# Minibinder variants against a HIT domain-containing protein

Target, a HIT domain-containing protein: MNLSDPKDCLYCTNNQTLDDLMIEIAPLSVSRLFLFKEQTYYGRCLVAYKEHVHDLNMLSDDERNAFMADVVKVTRAMQKVFNPQKINYGAYSDKLSHLHFHLAPKYEDGPDFGGTFTMNPQKVYLSEQEYKEMVEKIREAL

Starting minibinder: SNGAIWAAKKKRIARLMMALYLSYMREYGKLPPAELLIKLGKKSFKRIFKIFVGREPTEEEVKKAVKVIKEALRELGLEVKD

Modelled complex:
């Protein structure tokens, strides 16, 4: 399996692995917005480019600017809903190369403030009702 | 229901306390002071409560959360005063 191949890519196939990891919140101008189910960093989202490209350098200037505008739109929504001290941005795509950014809100009272966010977090999950309400709050703030 | 909601919150609090414990261990390489983790856990509970419920938690709600926080820290092996 090669997760960077479109036939095996979570975002291209919308497979069960994608459904296990995240909940789609909304389409954006050139991206798809997801809520990550693991919530150690409360409110953590992903913004995935809508087409299968592997890195920022493969976008035209206009496409790149549109993608980063989508990222900033999500940042503004997350600030309204969560009021975090900071948002950490991570583009870690060694194995799953389909262009996506993690947006991890950081809180002074929360894990890893002042450090990098953890790739393998402590499996903090919400109830179904909490996921539903969080999705709605983010969607309404876009 | 309120009972099912509280059961889910207790599990989430316990997992968050583990995350705070491990993040301290990663940064400082030593056992976190229990009082620090209680303080951080209480602040985190109030923040999340306000986002979700839309009001500040009552003193009773905070006391209930602190009890769960302390229990979680004892399960992690920290000495916690009643």
């Amino acid at each position: 399996m090669n997760l960077s191949d479109p036939k095996d890519c979570l975002y291209c196939t919308n497979n069960q692995t994608l459904d296990d990891l995240m909940i789609e919140i909304a389409p954006l101008s050139v991206s798809r917005l997801f809520l990550f189910k693991e919530q150690t960093y409360y409110g953590r989202c992903l913004v995935a480019y809508k087409e299968h490209v592997h890195d920022l350098n493969m976008l035209s200037d206009d496409e790149r600017n549109a993608f980063m505008a989508d990222v900033v739109k999500v940042t503004r929504a997350m600030q309204k809903v969560f009021n975090p001290q900071k948002i950490n941005y991570g583009a870690y795509s060694d194995k799953l190369s389909h262009l996506h950014f993690h947006l991890a809100p950081k809180y002074e009272d929360g894990p890893d403030f002042g450090g990098t966010f953890t790739m393998n977090p402590q499996k903090v999950y919400l109830s179904e009702q909490e996921y539903k309400e969080m999705v709605e709050k983010i969607r309404e703030a876009l | 229901s309120n009972g099912a909601i509280w059961a889910a919150k207790k599990k989430r609090i316990a997992r968050l306390m583990m995350a705070l414990y491990l993040s301290y261990m990663r940064e400082y390489g030593k056992l976190p002071p229990a009082e620090l983790l209680i303080k951080l856990g209480k602040k985190s509970f109030k923040r999340i409560f306000k986002i979700f419920v839309g009001r500040e938690p009552t003193e009773e709600e905070v006391k209930k959360a602190v009890k769960v926080i302390k229990e979680a820290l004892r399960e992690l092996g920290l000495e916690v005063k009643d």

All structures, and all verdicts on whether a mutation strengthened, weakened or maintained binding, were computed rather than measured.

## Binder helices 1 and 2 along the target loops

Step 1 applied A19D+L40F to the starting binder, the initial baseline, and ranked far worse. A19, on helix 1, had rested against target P111 and Q122, and L40, on helix 2, against target D109. The variant could not be placed reliably on the target. A charge beside proline or a bulkier ring at position 40 could each have been responsible.

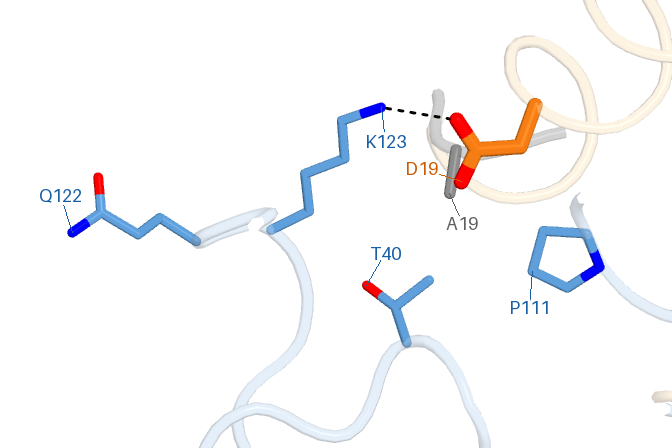
Binder mutation A19D near target P111 and Q122, with the old side chain in gray, the new one in orange and target residues in blue. Throughout, dashed lines are the polar contacts of just the one model drawn; the description keeps to bonds found in a majority of the models.

Step 2, R26K+F52E, was predicted to bind far worse. On helix 1, R26 had formed a salt bridge with target D112 and a hydrogen bond to target T118; on helix 2, F52 had lain against target E130 and E133. Lysine keeps arginine's charge with fewer hydrogen-bonding options, while glutamate replaces a ring with an acid. Without a dependable model of the complex, neither mutation could be singled out.

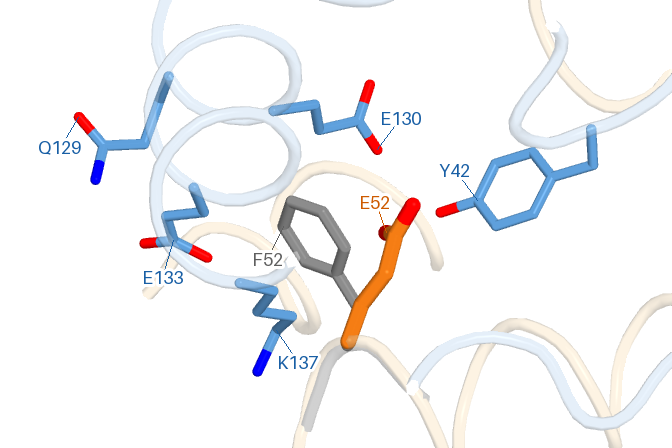
Binder mutation F52E, overlaid on the baseline pose, with target Y42, E130 and E133.

In step 3, W6F+R26E ranked far below the baseline. W6, on helix 1, had made no lasting target contact, whereas R26 had held target D112 and T118. The new binding mode was uncertain. Placing an acid opposite an aspartate seemed the likelier problem, although an effect of W6F on the binder's fold remained possible.

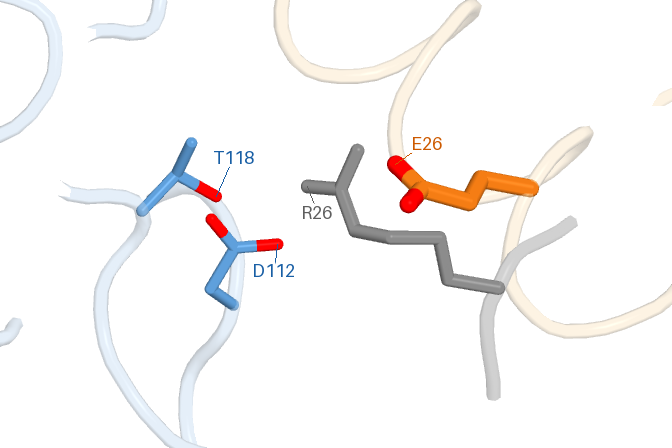
Binder mutation R26E beside target D112 and T118.

Step 4 combined S23R+F52Q, and predicted binding was far worse. The small S23 of helix 1 had fitted against target P111 and D112, where arginine may have lacked room. Glutamine also removed the ring that had met target E130 and E133. No trustworthy arrangement emerged to distinguish these effects.

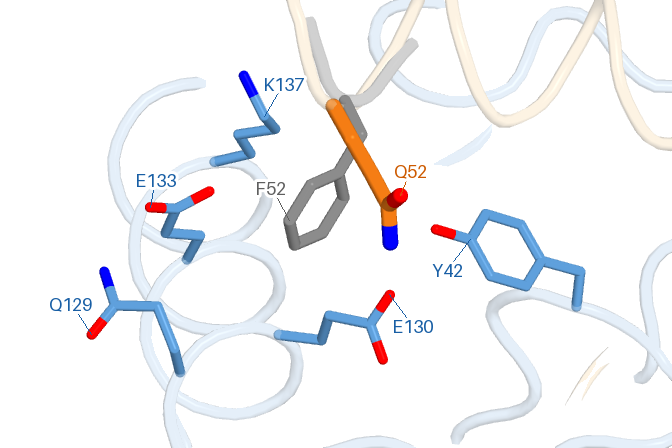
Binder mutation F52Q on the baseline pose, near target Y42, E130 and E133.

S23R+I69M, step 5, also ranked far worse and gave no settled pose. I69 sat on helix 3 without a consistent target contact. Since S23R had now fared badly with different partners, crowding at target P111 and D112 became a more plausible explanation, though the mutation had not been isolated.

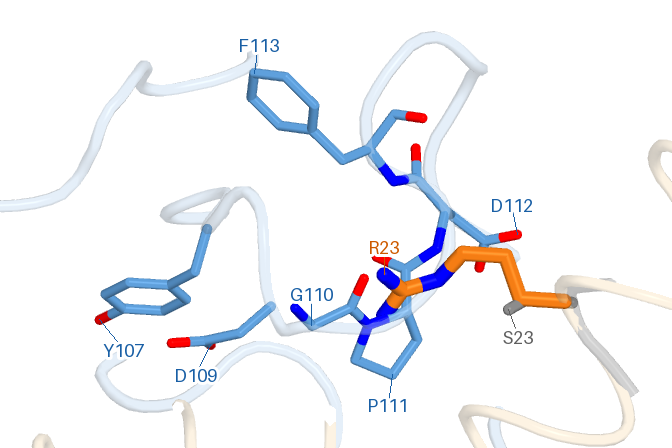
Binder mutation S23R, superimposed on the baseline pose, with target P111, D112 and F113.

Step 6 introduced S44E+R47Q on helix 2 and was predicted to bind far worse. S44 had only grazed target D109, while R47 had formed a salt bridge with it and leaned on target Y107. The variant's contacts could not be established, but removing a positive charge and adding a negative one probably suited this acidic loop poorly.

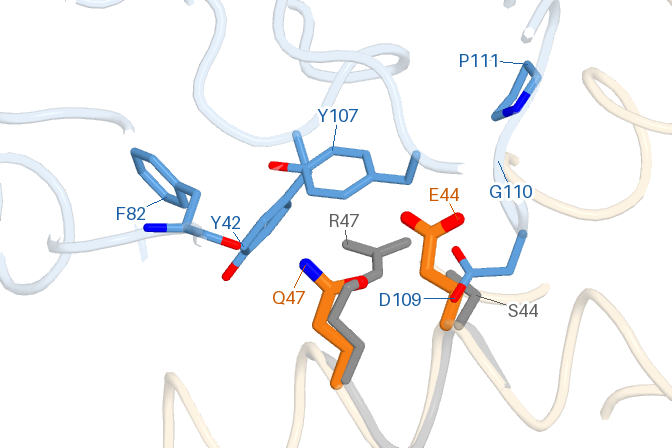
Binder mutations S44E+R47Q on the baseline pose, beside target Y107 and D109.

## The target's aromatic patch and its surroundings

With L40Y+F52Y, step 7 ranked far worse. L40 had touched target D109, and F52 target E130 and E133. Both tyrosines added bulk and a hydroxyl group, which is costly to bury without a hydrogen-bond partner. No reliable complex was obtained, and the old contacts alone did not explain so large a drop.

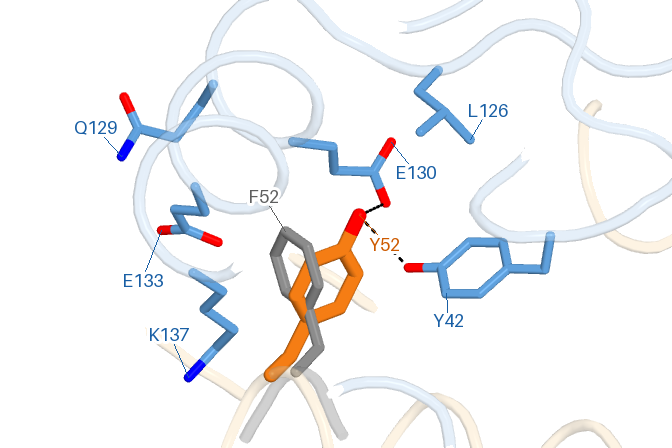
Binder mutation F52Y among target Y42, E130, E133 and K137.

Step 8 made R47Y+I51V, a pair predicted to bind far worse. Tyrosine could not reproduce the salt bridge from R47 to target D109. I51, also on helix 2, had nestled against the rings of target Y42 and F82, and valine offered less nonpolar surface. Either loss could have mattered, as the variant's placement was unresolved.

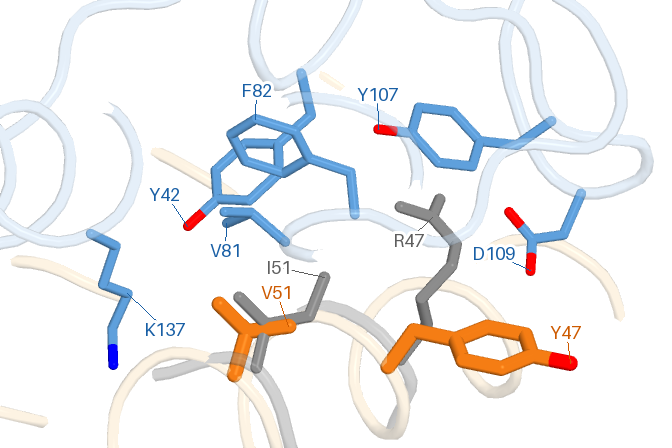
Binder mutations R47Y+I51V, overlaid on the baseline pose, with target Y42, F82, Y107 and D109.

In step 9, R12W+E27V on helix 1 ranked worse. R12 had lain against target V124 and formed a salt bridge with target E130; tryptophan merely brushed target Y42, V124 and L126. Position 27 traded a faint contact with target F113 for one with D112. Elsewhere, binder S44 gained hydrogen bonds to target D109, while binder M18 and A19 lost touch with target Q122. The gains apparently did not repay the lost ion pair and packing.

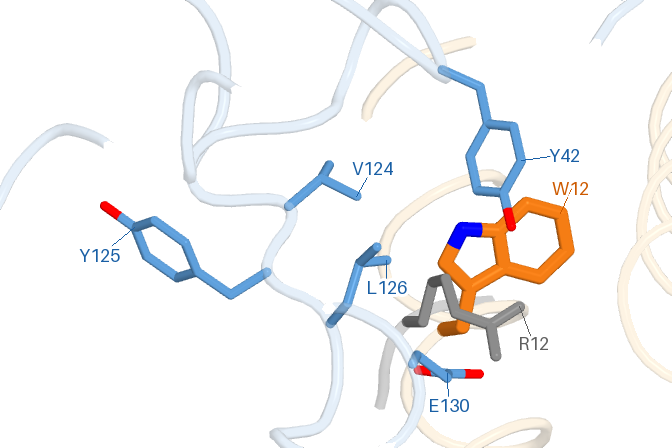
Binder mutation R12W with target Y42, V124, L126 and E130.

Predicted binding was far worse for step 10, R12Y+R47Y. The arginines had paired with target E130 and D109, respectively, and had also contacted target V124 and Y107. No credible pose remained. Tyrosine can supply packing but no positive charge, so the result was consistent with these salt bridges helping to anchor the binder.

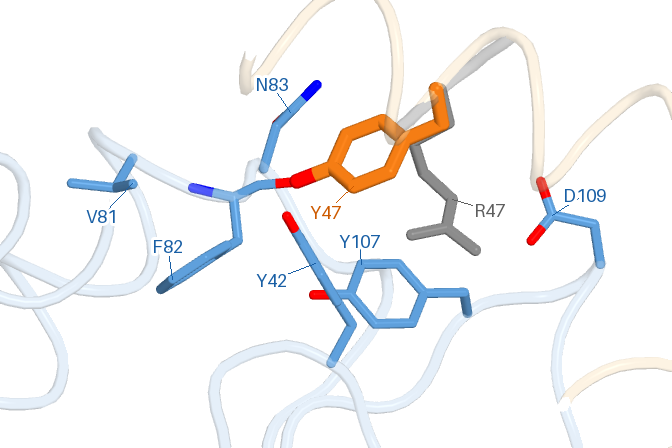
Binder mutation R47Y on the baseline pose, near target F82, Y107 and D109.

## Binder helix 1 and the target loop around Q122

Step 11, L22R+S23F, ranked far worse than the baseline, which was still the starting design. L22 had rested on target Q122, and S23 on target P111 and D112. The new contacts were undetermined. Phenylalanine, like arginine, may have been too large for position 23, although the added charge at position 22 could also have contributed.

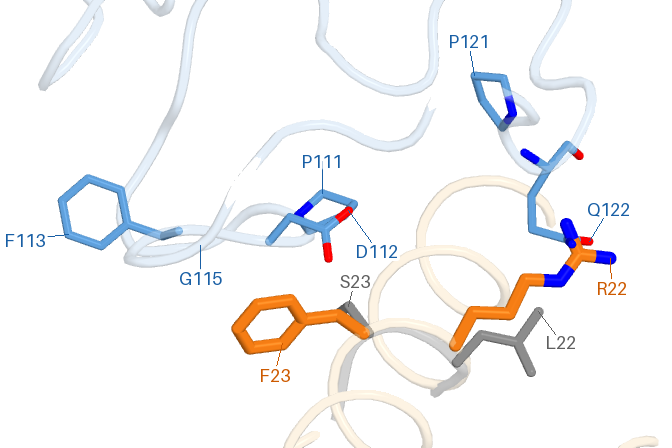
Binder mutations L22R+S23F, superimposed on the baseline pose, with target P111, D112 and Q122.

Step 12, M18E+L22E, was predicted to bind far better and became the baseline. M18 and L22 had both lain against target Q122. The glutamates, a helical turn apart, instead each formed a salt bridge with target K123, and E18 packed against it too. Binder A19 lost its contact with target Q122, and binder R15 now sat near the like charge of target K123. Matching the lysine with acids probably outweighed those costs, though the credit could not be divided between the mutations.

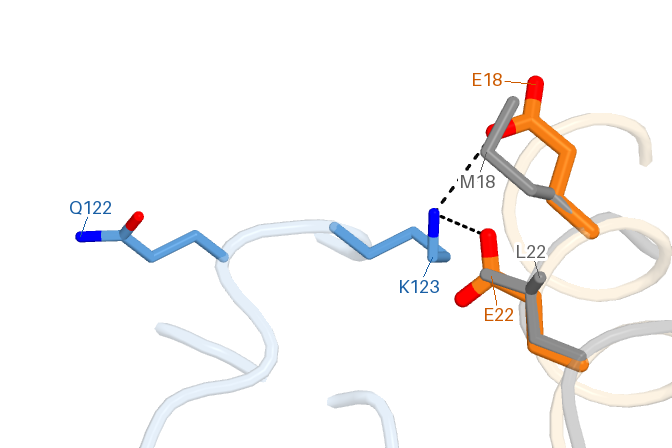
Binder mutations M18E+L22E facing target Q122 and K123.

Step 13 added R15Q+F52E and ranked better, so both mutations were carried forward. R15 had hydrogen-bonded to the backbone of target K123 and touched that residue despite their shared charge. Neutral Q15 lay against target K123 and V124 and hydrogen-bonded to the backbone of target Y125, plausibly relieving the repulsion.

In the step 12 design, binder F52 had contacted target Y42, E133, M134 and K137. E52 stayed against target Y42 and added a hydrogen bond to it, but approached the negative charge of target E130. F52E had also been part of the much poorer step 2, so its partner mutation or the surrounding design evidently mattered. Whether it helped here or was merely tolerated remained open.

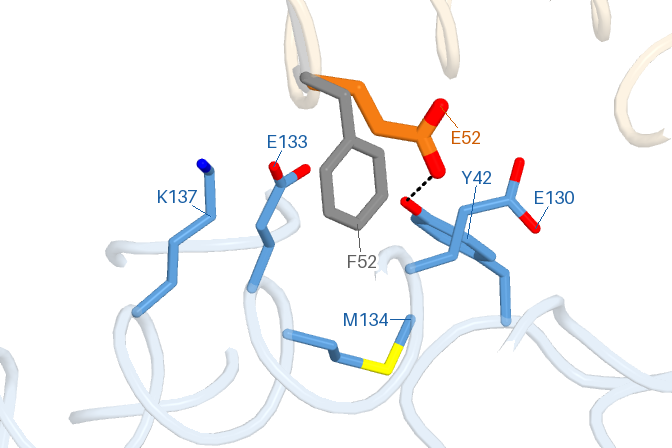
Binder mutation F52E with target Y42, E130, E133, M134 and K137.

## The target's D109–D112 loop and the Y42/F82 patch

Step 14 tried R26E+I51V, which was predicted to bind worse than the new baseline. E26 gave up the salt bridge to target D112 and the hydrogen bond to target T118, leaving acid facing acid. V51 still reached target Y42 and F82, which made the charge reversal the stronger suspect, as in step 3. A new salt bridge from binder K9 to target E130 did not compensate, nor did hydrogen bonds from binder S23 and S44 to target D112 and D109, respectively.

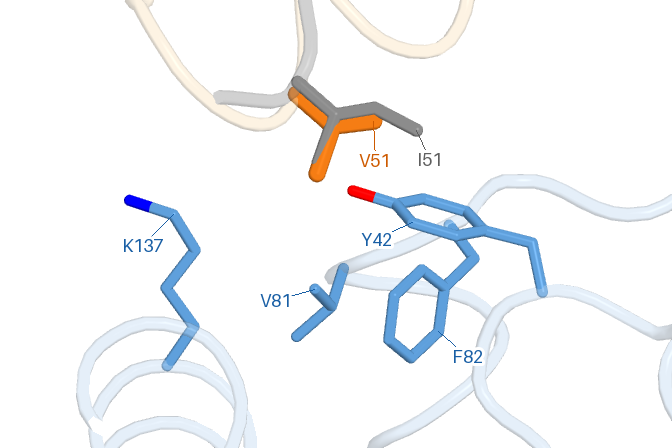
Binder mutation I51V beside target Y42, V81 and F82.

L20K+I51Y ranked worse in step 15. L20, on helix 1, had covered target G110 and P111; lysine kept the proline contact and hydrogen-bonded to the backbone of target D109. Y51 retained target Y42 and F82, reached target V81 and K137, and made a backbone hydrogen bond to the latter. Binder S44 gained a hydrogen bond to the target D109 backbone, while binder E52 stopped packing against target Y42. The added contacts did not explain the decline; partly burying a lysine or displacing binder E52 may have offset them.

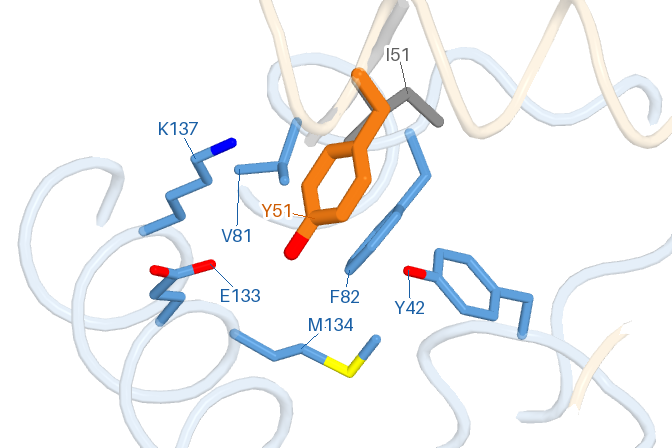
Binder mutation I51Y among target Y42, V81, F82 and K137.

In step 16, L20D+S23R was predicted to bind far worse. L20 had supplied a nonpolar surface for target G110 and P111. In this baseline, S23 had both fitted against target P111 and D112 and hydrogen-bonded to the D112 backbone. No dependable pose was found, but the result agreed with earlier setbacks involving charge at position 20 or bulk at position 23.

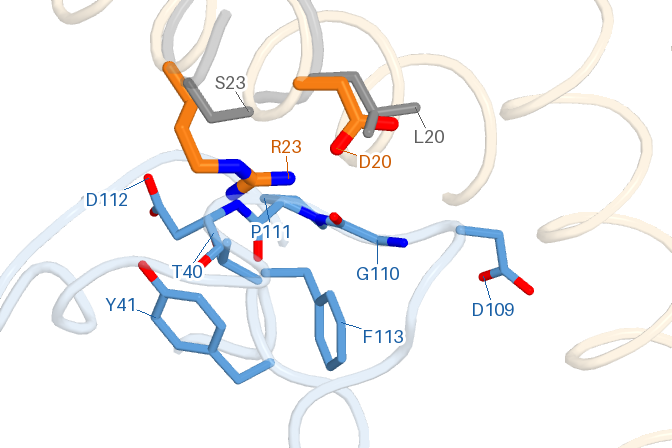
Binder mutations L20D+S23R on the baseline pose, with target G110, P111 and D112.

## The whole interface

The best design came from step 13. It carried R15Q+M18E+L22E+F52E, had a confidently modelled interface and ranked far better than the start.

Final minibinder: SNGAIWAAKKKRIAQLMEALYESYMREYGKLPPAELLIKLGKKSFKRIFKIEVGREPTEEEVKKAVKVIKEALRELGLEVKD

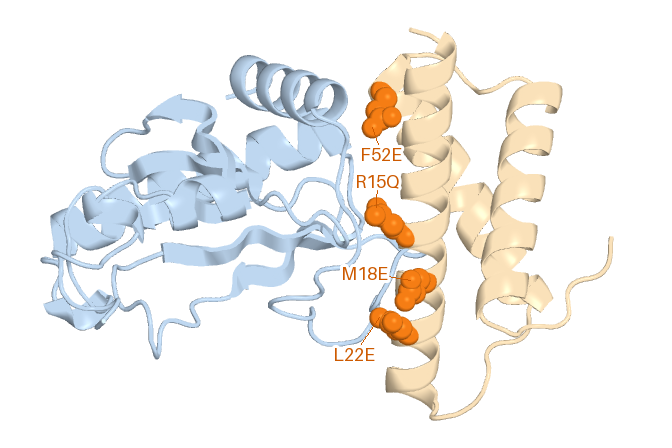
The final complex, with the target in pale blue, the binder in pale orange and side chains that differ from the start as orange spheres.

The predictions favored a binder that matched the target's charges locally. Glutamates at binder positions 18 and 22, facing target K123, together brought the largest gain. Arginines at binder positions 12, 26 and 47 paired with target E130, D112 and D109, respectively, and every variant that replaced one ranked lower. Glutamine at 15 and glutamate at 52 were favored as a pair, hydrogen-bonding to the target Y125 backbone and to target Y42.

Between these polar contacts, the preferred model kept aliphatic side chains: binder L16, A19 and L20 around target P111, I48 against target Y42, and I51 against target Y42 and F82. A small serine at binder position 23 fitted beside target P111 and D112.

Because mutations always came in pairs, single-position preferences remained inferences. Within that limit, the predictions argued against bulk at binder position 23, charge at 19 or 20, and acids at 26 or 44 facing the target's aspartates. They also disfavored giving up a salt bridge for a large aromatic side chain.